A binder for this restriction endonuclease, from the Terrabacteria group of bacteria, faced a problem of mixed chemistry. The site combined aromatic and aliphatic side chains, spread over strands and a helix, with charged groups and exposed backbone. Covering such a surface means shielding its greasy parts from water without leaving its polar groups short of partners.

The target sequence was: MKARHAPASNDFGADLILEGNERIVIQAKRYSSKEGIKAVQEIYSARGYYKAQTAWVITNNYFTSQAIKLAESTDIQLIDRNKLVDMILNSNNPK

The starting design, an 86-residue minibinder, was: MSLRELLAELLREAIKIKNKFFLGAVAQALLREPKYEGFPDESLEKNAKSPEERRRAEYYKEAIKILEKGDDNAVEELIKLAKKVQ

Here is the predicted structure of the unmutated complex.
């Protein structure tokens, strides 16, 4: 699996593109408040533009209930602070 | 592949290519610092209004340095830093 930066000039909200068996477009948000539906809407468009099969929104915070509902209906993966912290604290565990 | 395994792979790849957006989100999540926006430099110092906030800004900058150096110990060093902030 390889990652690359999304192009700065026309990223459509994507920050990373992960290339493997499928393409994943990823937006990373660092807001002081919960992420609303705008982040989900942006990465939804990026998924289409980059012809990716999967889209992720990642935040250092949490998502609003409306963002969660939209992500469920659009099949977008949301990764909140708890998931990020859990991943890091357990990254030295055997796979 | 589990979500945890995919996120771990993403972390390793983001460190390798030094993607500031993802690494910044990771650092902020570990240090419980959701009120700092943007990149971890001059704006962190300008936004720190108390000794506690200054300390958190310093920890955040240290986390980013660890992740940007990106050596074999980066994740272990980041975990050690996160334990200090508790």

All structures here were computed, and every shift in binding was a model's judgement of a predicted interface, never a measurement. The binder met the target mainly through its first two helices and the loops following them.

The first variant changed leucine 10 to phenylalanine, alanine 29 to aspartate and tyrosine 36 to leucine, and was predicted to bind far more weakly than the starting design. No reliable pose emerged. Leu10 had nestled against the target's Leu18, Ile26 and Trp56, and Ala29 against its Asn60 and Leu84, while Tyr36 had no consistent partner. A bulky ring or a buried charge could each have spoiled the fit.

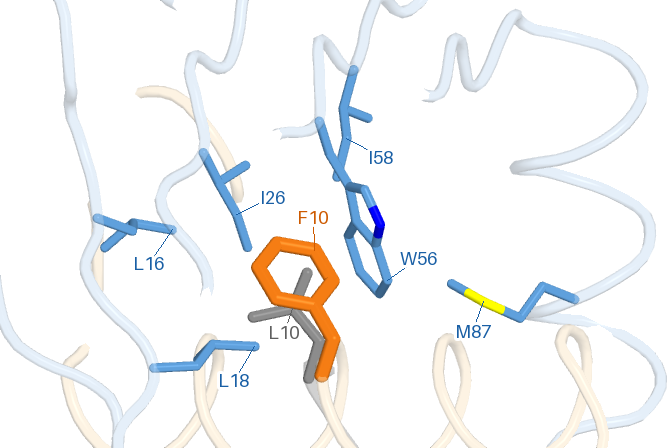
Leucine 10 to phenylalanine near the target's Leu18, Ile26 and Trp56, with the old side chain gray, the new one orange and target residues blue. Throughout, dashed lines are the polar contacts of just the one model drawn; the text follows the consensus of the predictions, so the two can differ.

The outcome of changing phenylalanine 22 to proline, glycine 24 to aspartate and tyrosine 36 to histidine was a large predicted loss of binding. The complex could not be placed with confidence. Phe22, in the second helix, had covered the target's Leu16, Ile58 and Leu84, whereas Gly24 only grazed its Arg30. Proline removes the ring and tends to disrupt helices, making it a plausible but unproven cause.

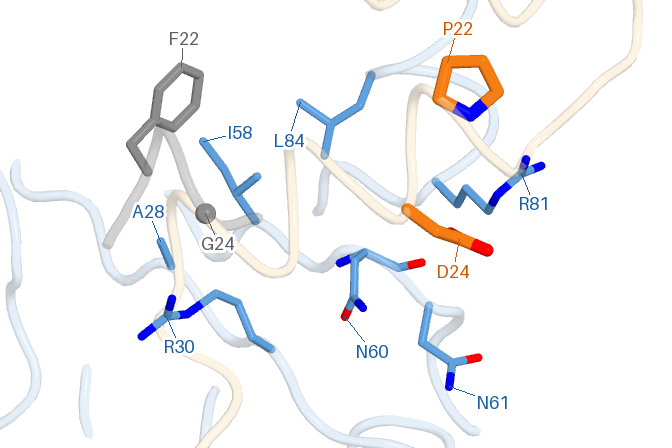
Phenylalanine 22 to proline and glycine 24 to aspartate, overlaid on the earlier pose near the target's Arg30, Ile58 and Leu84.

Changing leucine 3 to lysine, glutamate 13 to arginine and proline 34 to alanine sharply decreased the computed affinity, again leaving no dependable pose. Leu3 had rested on the target's Gln77 and Lys83, Glu13 had hydrogen-bonded to the backbone of its Ala3, and Pro34 had formed a backbone bond with its Ser32. Added positive charge near the target's Lys2 and Lys83 may have been unwelcome.

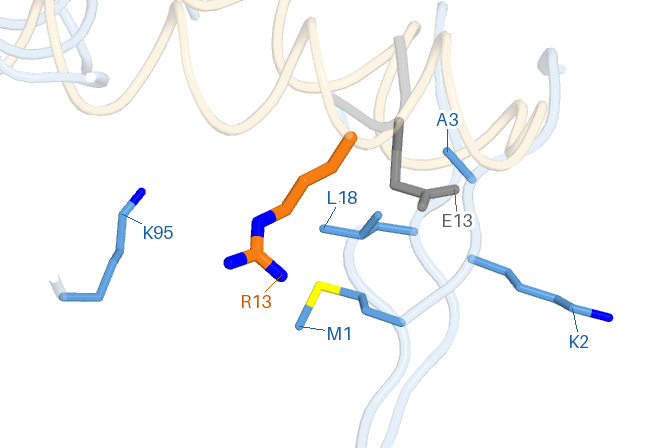
Glutamate 13 to arginine, overlaid on the earlier pose near the target's Met1, Lys2 and Ala3.

The glutamate 9 to isoleucine variant was expected to bind about as well as the starting design. Glu9 had lain against the target's Met1, which Ile9 only brushed. Extra hydrophobicity seemed to offer little at this edge, and the starting design was kept.

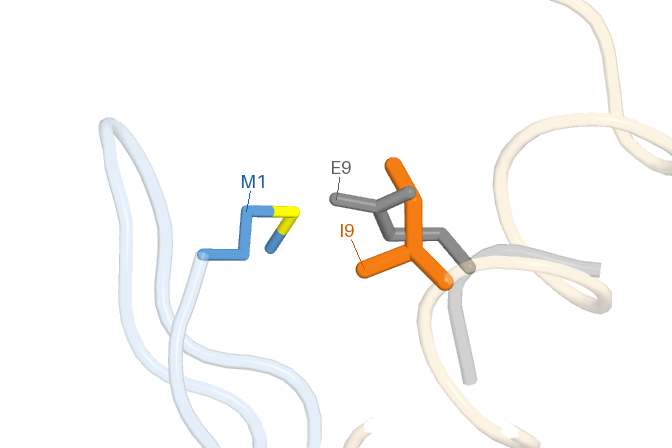
Glutamate 9 to isoleucine beside the target's Met1.

A variant changing leucine 6 to lysine, asparagine 19 to histidine and alanine 25 to valine bound more strongly in the model, becoming the best design so far. Lys6 preserved leucine's contacts with the target's Met1 and Trp56 and added a salt bridge to its Glu22. Lysine can do both because its charge sits at the end of a hydrocarbon chain. His19 gave up a hydrogen bond to the target's His5 but still lay against it and bonded to the backbone of its Asp15. Val25 leaned on the target's Asn60, where alanine had met Arg30. All three changes were carried forward, with their individual contributions unresolved.

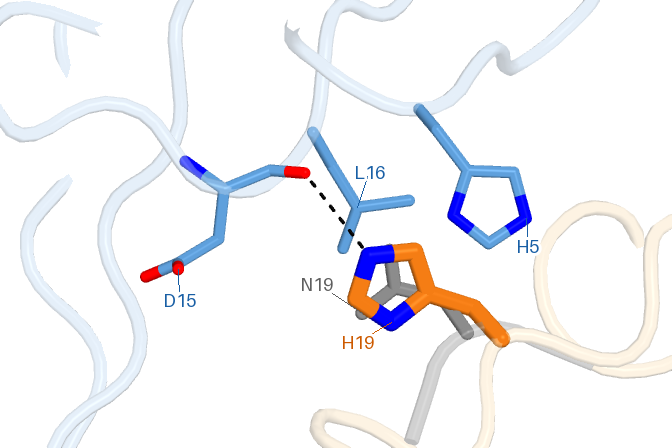
Asparagine 19 to histidine among the target's His5, Asp15 and Leu16.

The result of changing lysine 6 to tyrosine, valine 26 to phenylalanine and leucine 30 to isoleucine was a predicted loss of binding against the best design so far. Tyr6 retained the neighbouring contacts but forfeited the salt bridge to the target's Glu22. Phe26 reached the target's Leu84 as well as Ile88, while Ile30 kept Ile88 but lost Val85 and Leu89. The larger ring apparently did not compensate for what was surrendered.

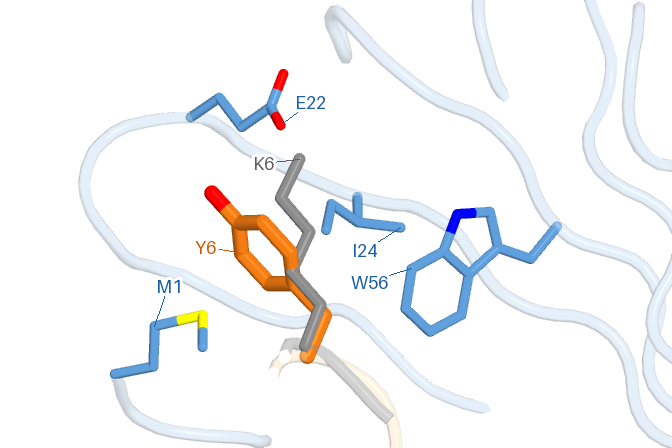
Lysine 6 to tyrosine near the target's Met1, Glu22 and Trp56.

Introducing glutamate 13 to isoleucine with leucine 30 to aspartate greatly reduced the modelled affinity, and no trustworthy pose was found. Isoleucine could not reproduce glutamate's hydrogen bond to the backbone of the target's Ala3. Aspartate brought charge to a position facing the target's nonpolar Val85, Ile88 and Leu89. Either mismatch might have sufficed.

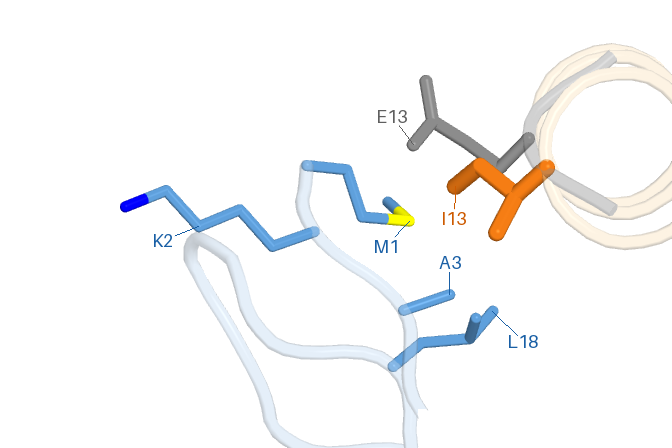
Glutamate 13 to isoleucine near the target's Met1, Lys2, Ala3 and Leu18.

The phenylalanine 39 to tryptophan variant was expected to match the best design so far. In this loop, Phe39 had touched the target's Asn60, whereas Trp39 merely skimmed its Arg30. The bigger ring appeared to find no pocket, and was not kept.

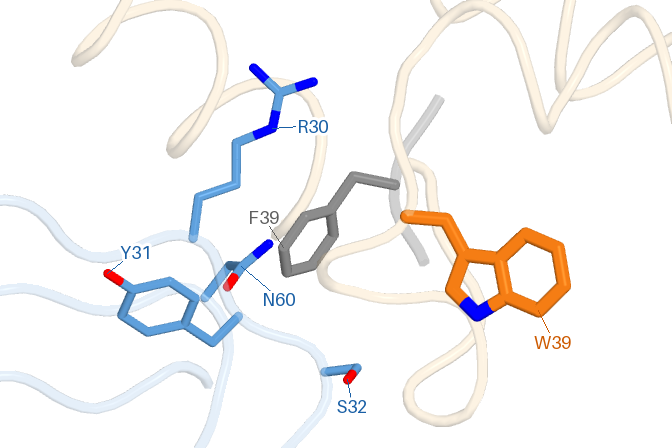
Phenylalanine 39 to tryptophan near the target's Arg30 and Asn60.

With leucine 7 changed to methionine, the binder was predicted to bind more strongly, and this became the best design so far. Both side chains reached from the first helix to the target's Trp56, Ile79 and Met87, so new partners did not explain the gain. Methionine's longer, unbranched chain may have adapted better to the same hydrophobic hollow.

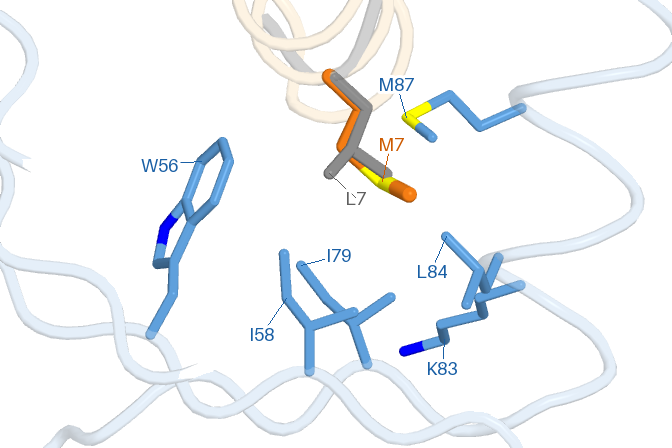
Leucine 7 to methionine among the target's Trp56, Ile79 and Met87.

Changing arginine 12 to glutamine and lysine 18 to leucine produced a large computed loss of binding, without a credible pose. Arg12 had hydrogen-bonded to the backbone of the target's Ser91, and Lys18 had scarcely met its His5. Both changes removed positive charge, but such sparse contacts did not account for the size of the effect.

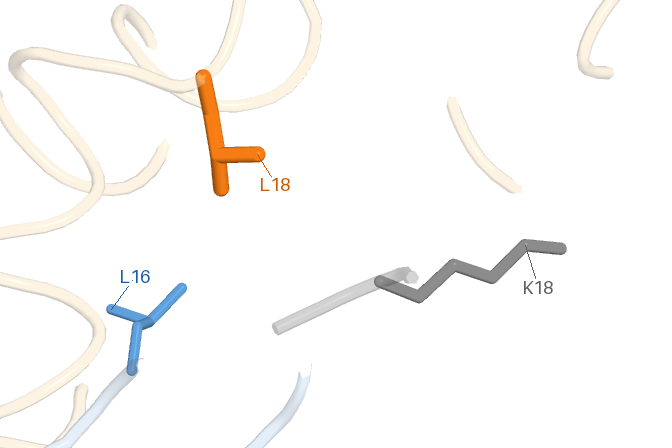
Lysine 18 to leucine, overlaid on the earlier pose near the target's Leu16.

Introducing leucine 11 to glutamine and leucine 30 to lysine also steeply lowered the predicted affinity and left the pose uncertain. These leucines had covered the target's Met87 and Ile88, respectively. Polar replacements probably suited that greasy helix face poorly.

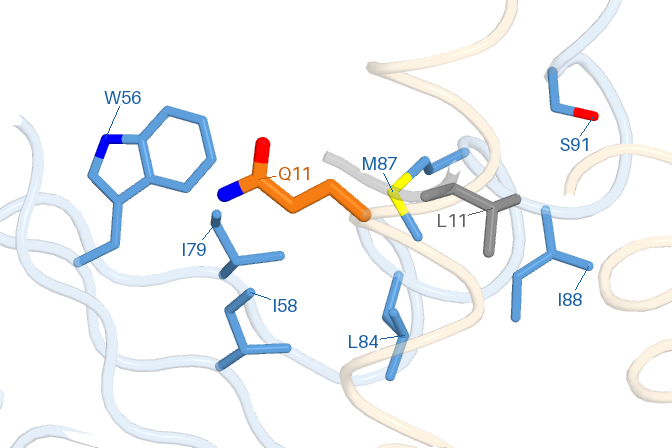
Leucine 11 to glutamine, overlaid on the earlier pose near the target's Leu84, Met87 and Ile88.

The variant changing arginine 4 to lysine and methionine 7 to aspartate was expected to bind much less tightly than the best design so far. Lys4 held no lasting contact, where arginine had formed a salt bridge with the target's Asp86. Asp7 lost the target's Ile79 and only grazed its Trp56, Gln77 and Met87, while the binder's Leu3 and Lys6 also slipped off Trp56. A short, charged side chain in a hydrophobic hollow was the likelier cause, since stripping water from a carboxylate is costly.

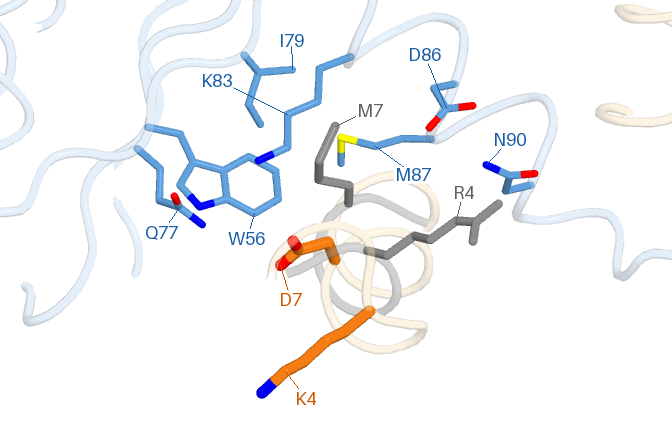
Methionine 7 to aspartate and arginine 4 to lysine near the target's Trp56, Asp86 and Met87.

When leucine 3 was changed to lysine and methionine 7 to alanine, modelled binding was weaker. Lys3 gained a hydrogen bond to the target's Gln77, and Ala7 still touched its Met87, but both left Trp56 and Ala7 also lost Ile79. The new polar bond seemingly could not repay the lost hydrophobic cover.

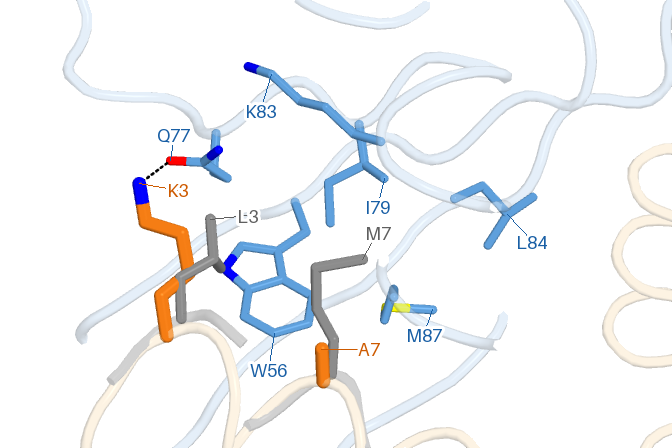
Methionine 7 to alanine and leucine 3 to lysine near the target's Trp56, Gln77 and Met87.

The outcome of tyrosine 60 to leucine was a predicted loss of binding. Tyr60, in the fourth helix, had only fleeting contact with the target's Arg30, and Leu60 had no regular partner. Direct contacts explained little, although the binder's Leu10 lost touch with the target's Leu18. The tyrosine may have helped support the binder's shape.

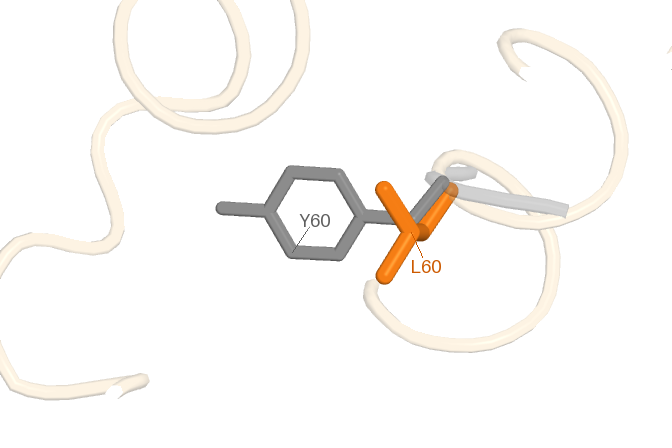
Tyrosine 60 to leucine, with the old binder overlaid on the new pose and no target residue close enough to draw.

Changing phenylalanine 21 to aspartate and arginine 32 to proline increased the computed affinity, and both changes entered the best design so far. Asp21 abandoned the ring's contacts with the target's Asp15, Ala28 and Arg30, while Pro32, like arginine, hardly touched its Arg81. Nearby, the binder's Val25 gained contact with the target's Ala28 and a backbone hydrogen bond to its Asn60, and the binder's Glu33 met Arg81. Losing the ring may have let the second helix settle closer, or reduced positive charge may have suited the target's arginines.

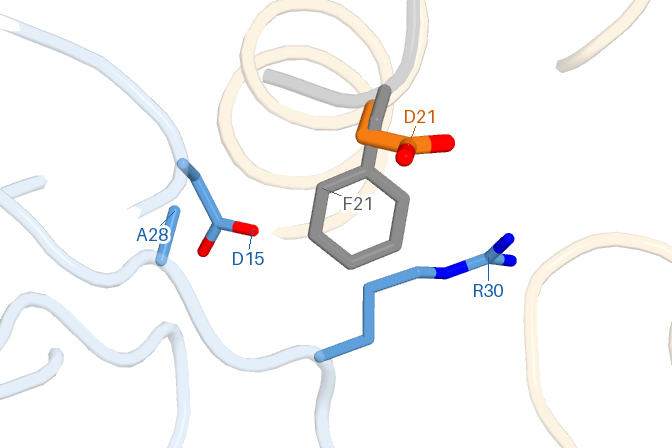
Phenylalanine 21 to aspartate near the target's Asp15, Ala28 and Arg30.

The variant changing phenylalanine 22 to arginine, tyrosine 36 to phenylalanine and arginine 56 to tyrosine was expected to bind far less tightly. It yielded no convincing pose. Of the replaced residues, only Phe22 had steadily engaged the target, at Leu16, Ala28 and Ile58. As with the proline variant, suspicion fell on losing this ring, though neither variant isolated it.

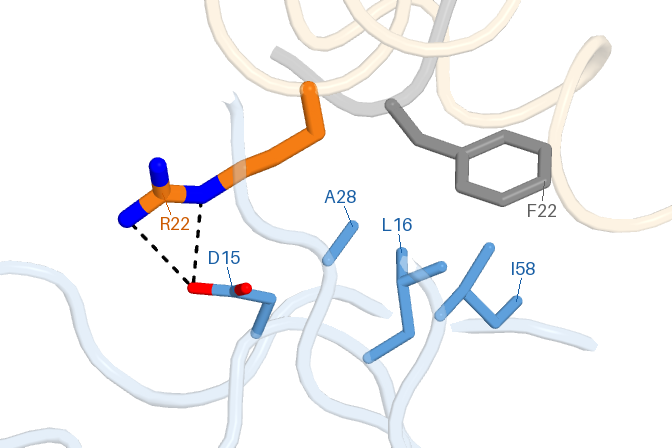
Phenylalanine 22 to arginine near the target's Leu16, Ala28 and Ile58.

With leucine 31 changed to glutamate, predicted binding was about equal to that of the best design so far. Both residues hydrogen-bonded to the target's Arg81 through their own backbone, which probably explained the tolerance. Leucine was retained.

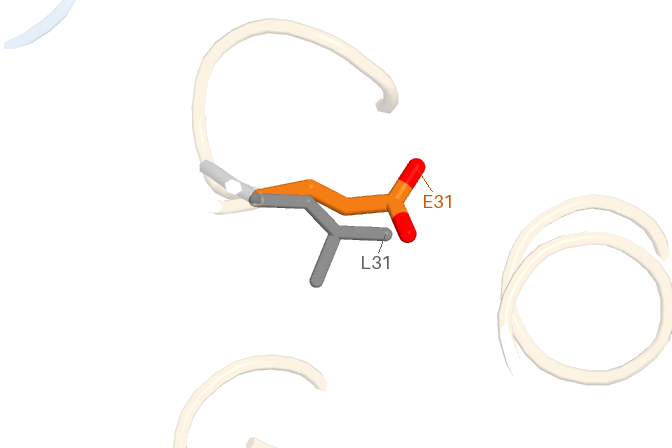
Leucine 31 to glutamate, with no target residue close enough to draw.

Changing arginine 4 to glycine brought no real change in computed binding and was not adopted. Glycine lost the salt bridge to the target's Asp86, making only a backbone hydrogen bond with its Lys95. The bridge thus looked dispensable, strengthening the inference that Asp7 had driven the earlier loss alongside Lys4.

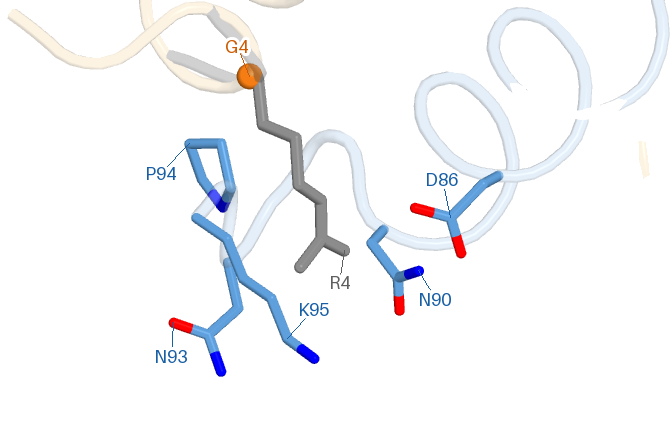
Arginine 4 to glycine near the target's Asp86, Pro94 and Lys95.

The best design overall carried Lys6, Met7, His19, Asp21, Val25 and Pro32. It had a confidently modelled interface and was predicted to bind far more strongly than the starting design.

Its sequence was: MSLREKMAELLREAIKIKHKDFLGVVAQALLPEPKYEGFPDESLEKNAKSPEERRRAEYYKEAIKILEKGDDNAVEELIKLAKKVQ

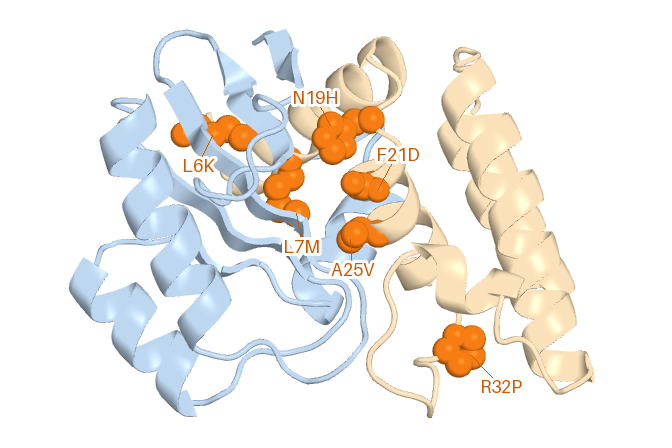
The final complex, with the target pale blue, the binder pale orange and side chains differing from the start as orange spheres.

The predictions favored a hydrophobic core of contacts with selected polar partners around it. The clearest single preference was methionine over leucine at binder position 7, against the target's Trp56, Ile79 and Met87. The binder's Leu3 and Leu10 also covered Trp56, its Phe22 covered the target's Leu16 and Ile58, and its Leu11, Val26 and Leu30 lined the helix bearing the target's Met87 and Ile88. Around these, the favored design paired Lys6 with the target's Glu22, and Glu13 and His19 with target backbone. It also combined Val25 with Asp21 and Pro32. Most of this evidence came from grouped changes, so it supported combinations more firmly than individual residues.

The predictions argued against charged or polar replacements at binder positions 3, 7, 11, 22, 29 and 30, against shrinking position 7 or putting proline at 22, and for keeping Tyr60 and the Arg12 and Lys18 pair despite their sparse contacts. Positions 4, 9, 31 and 39 tolerated the single changes tried, but offered no predicted gain.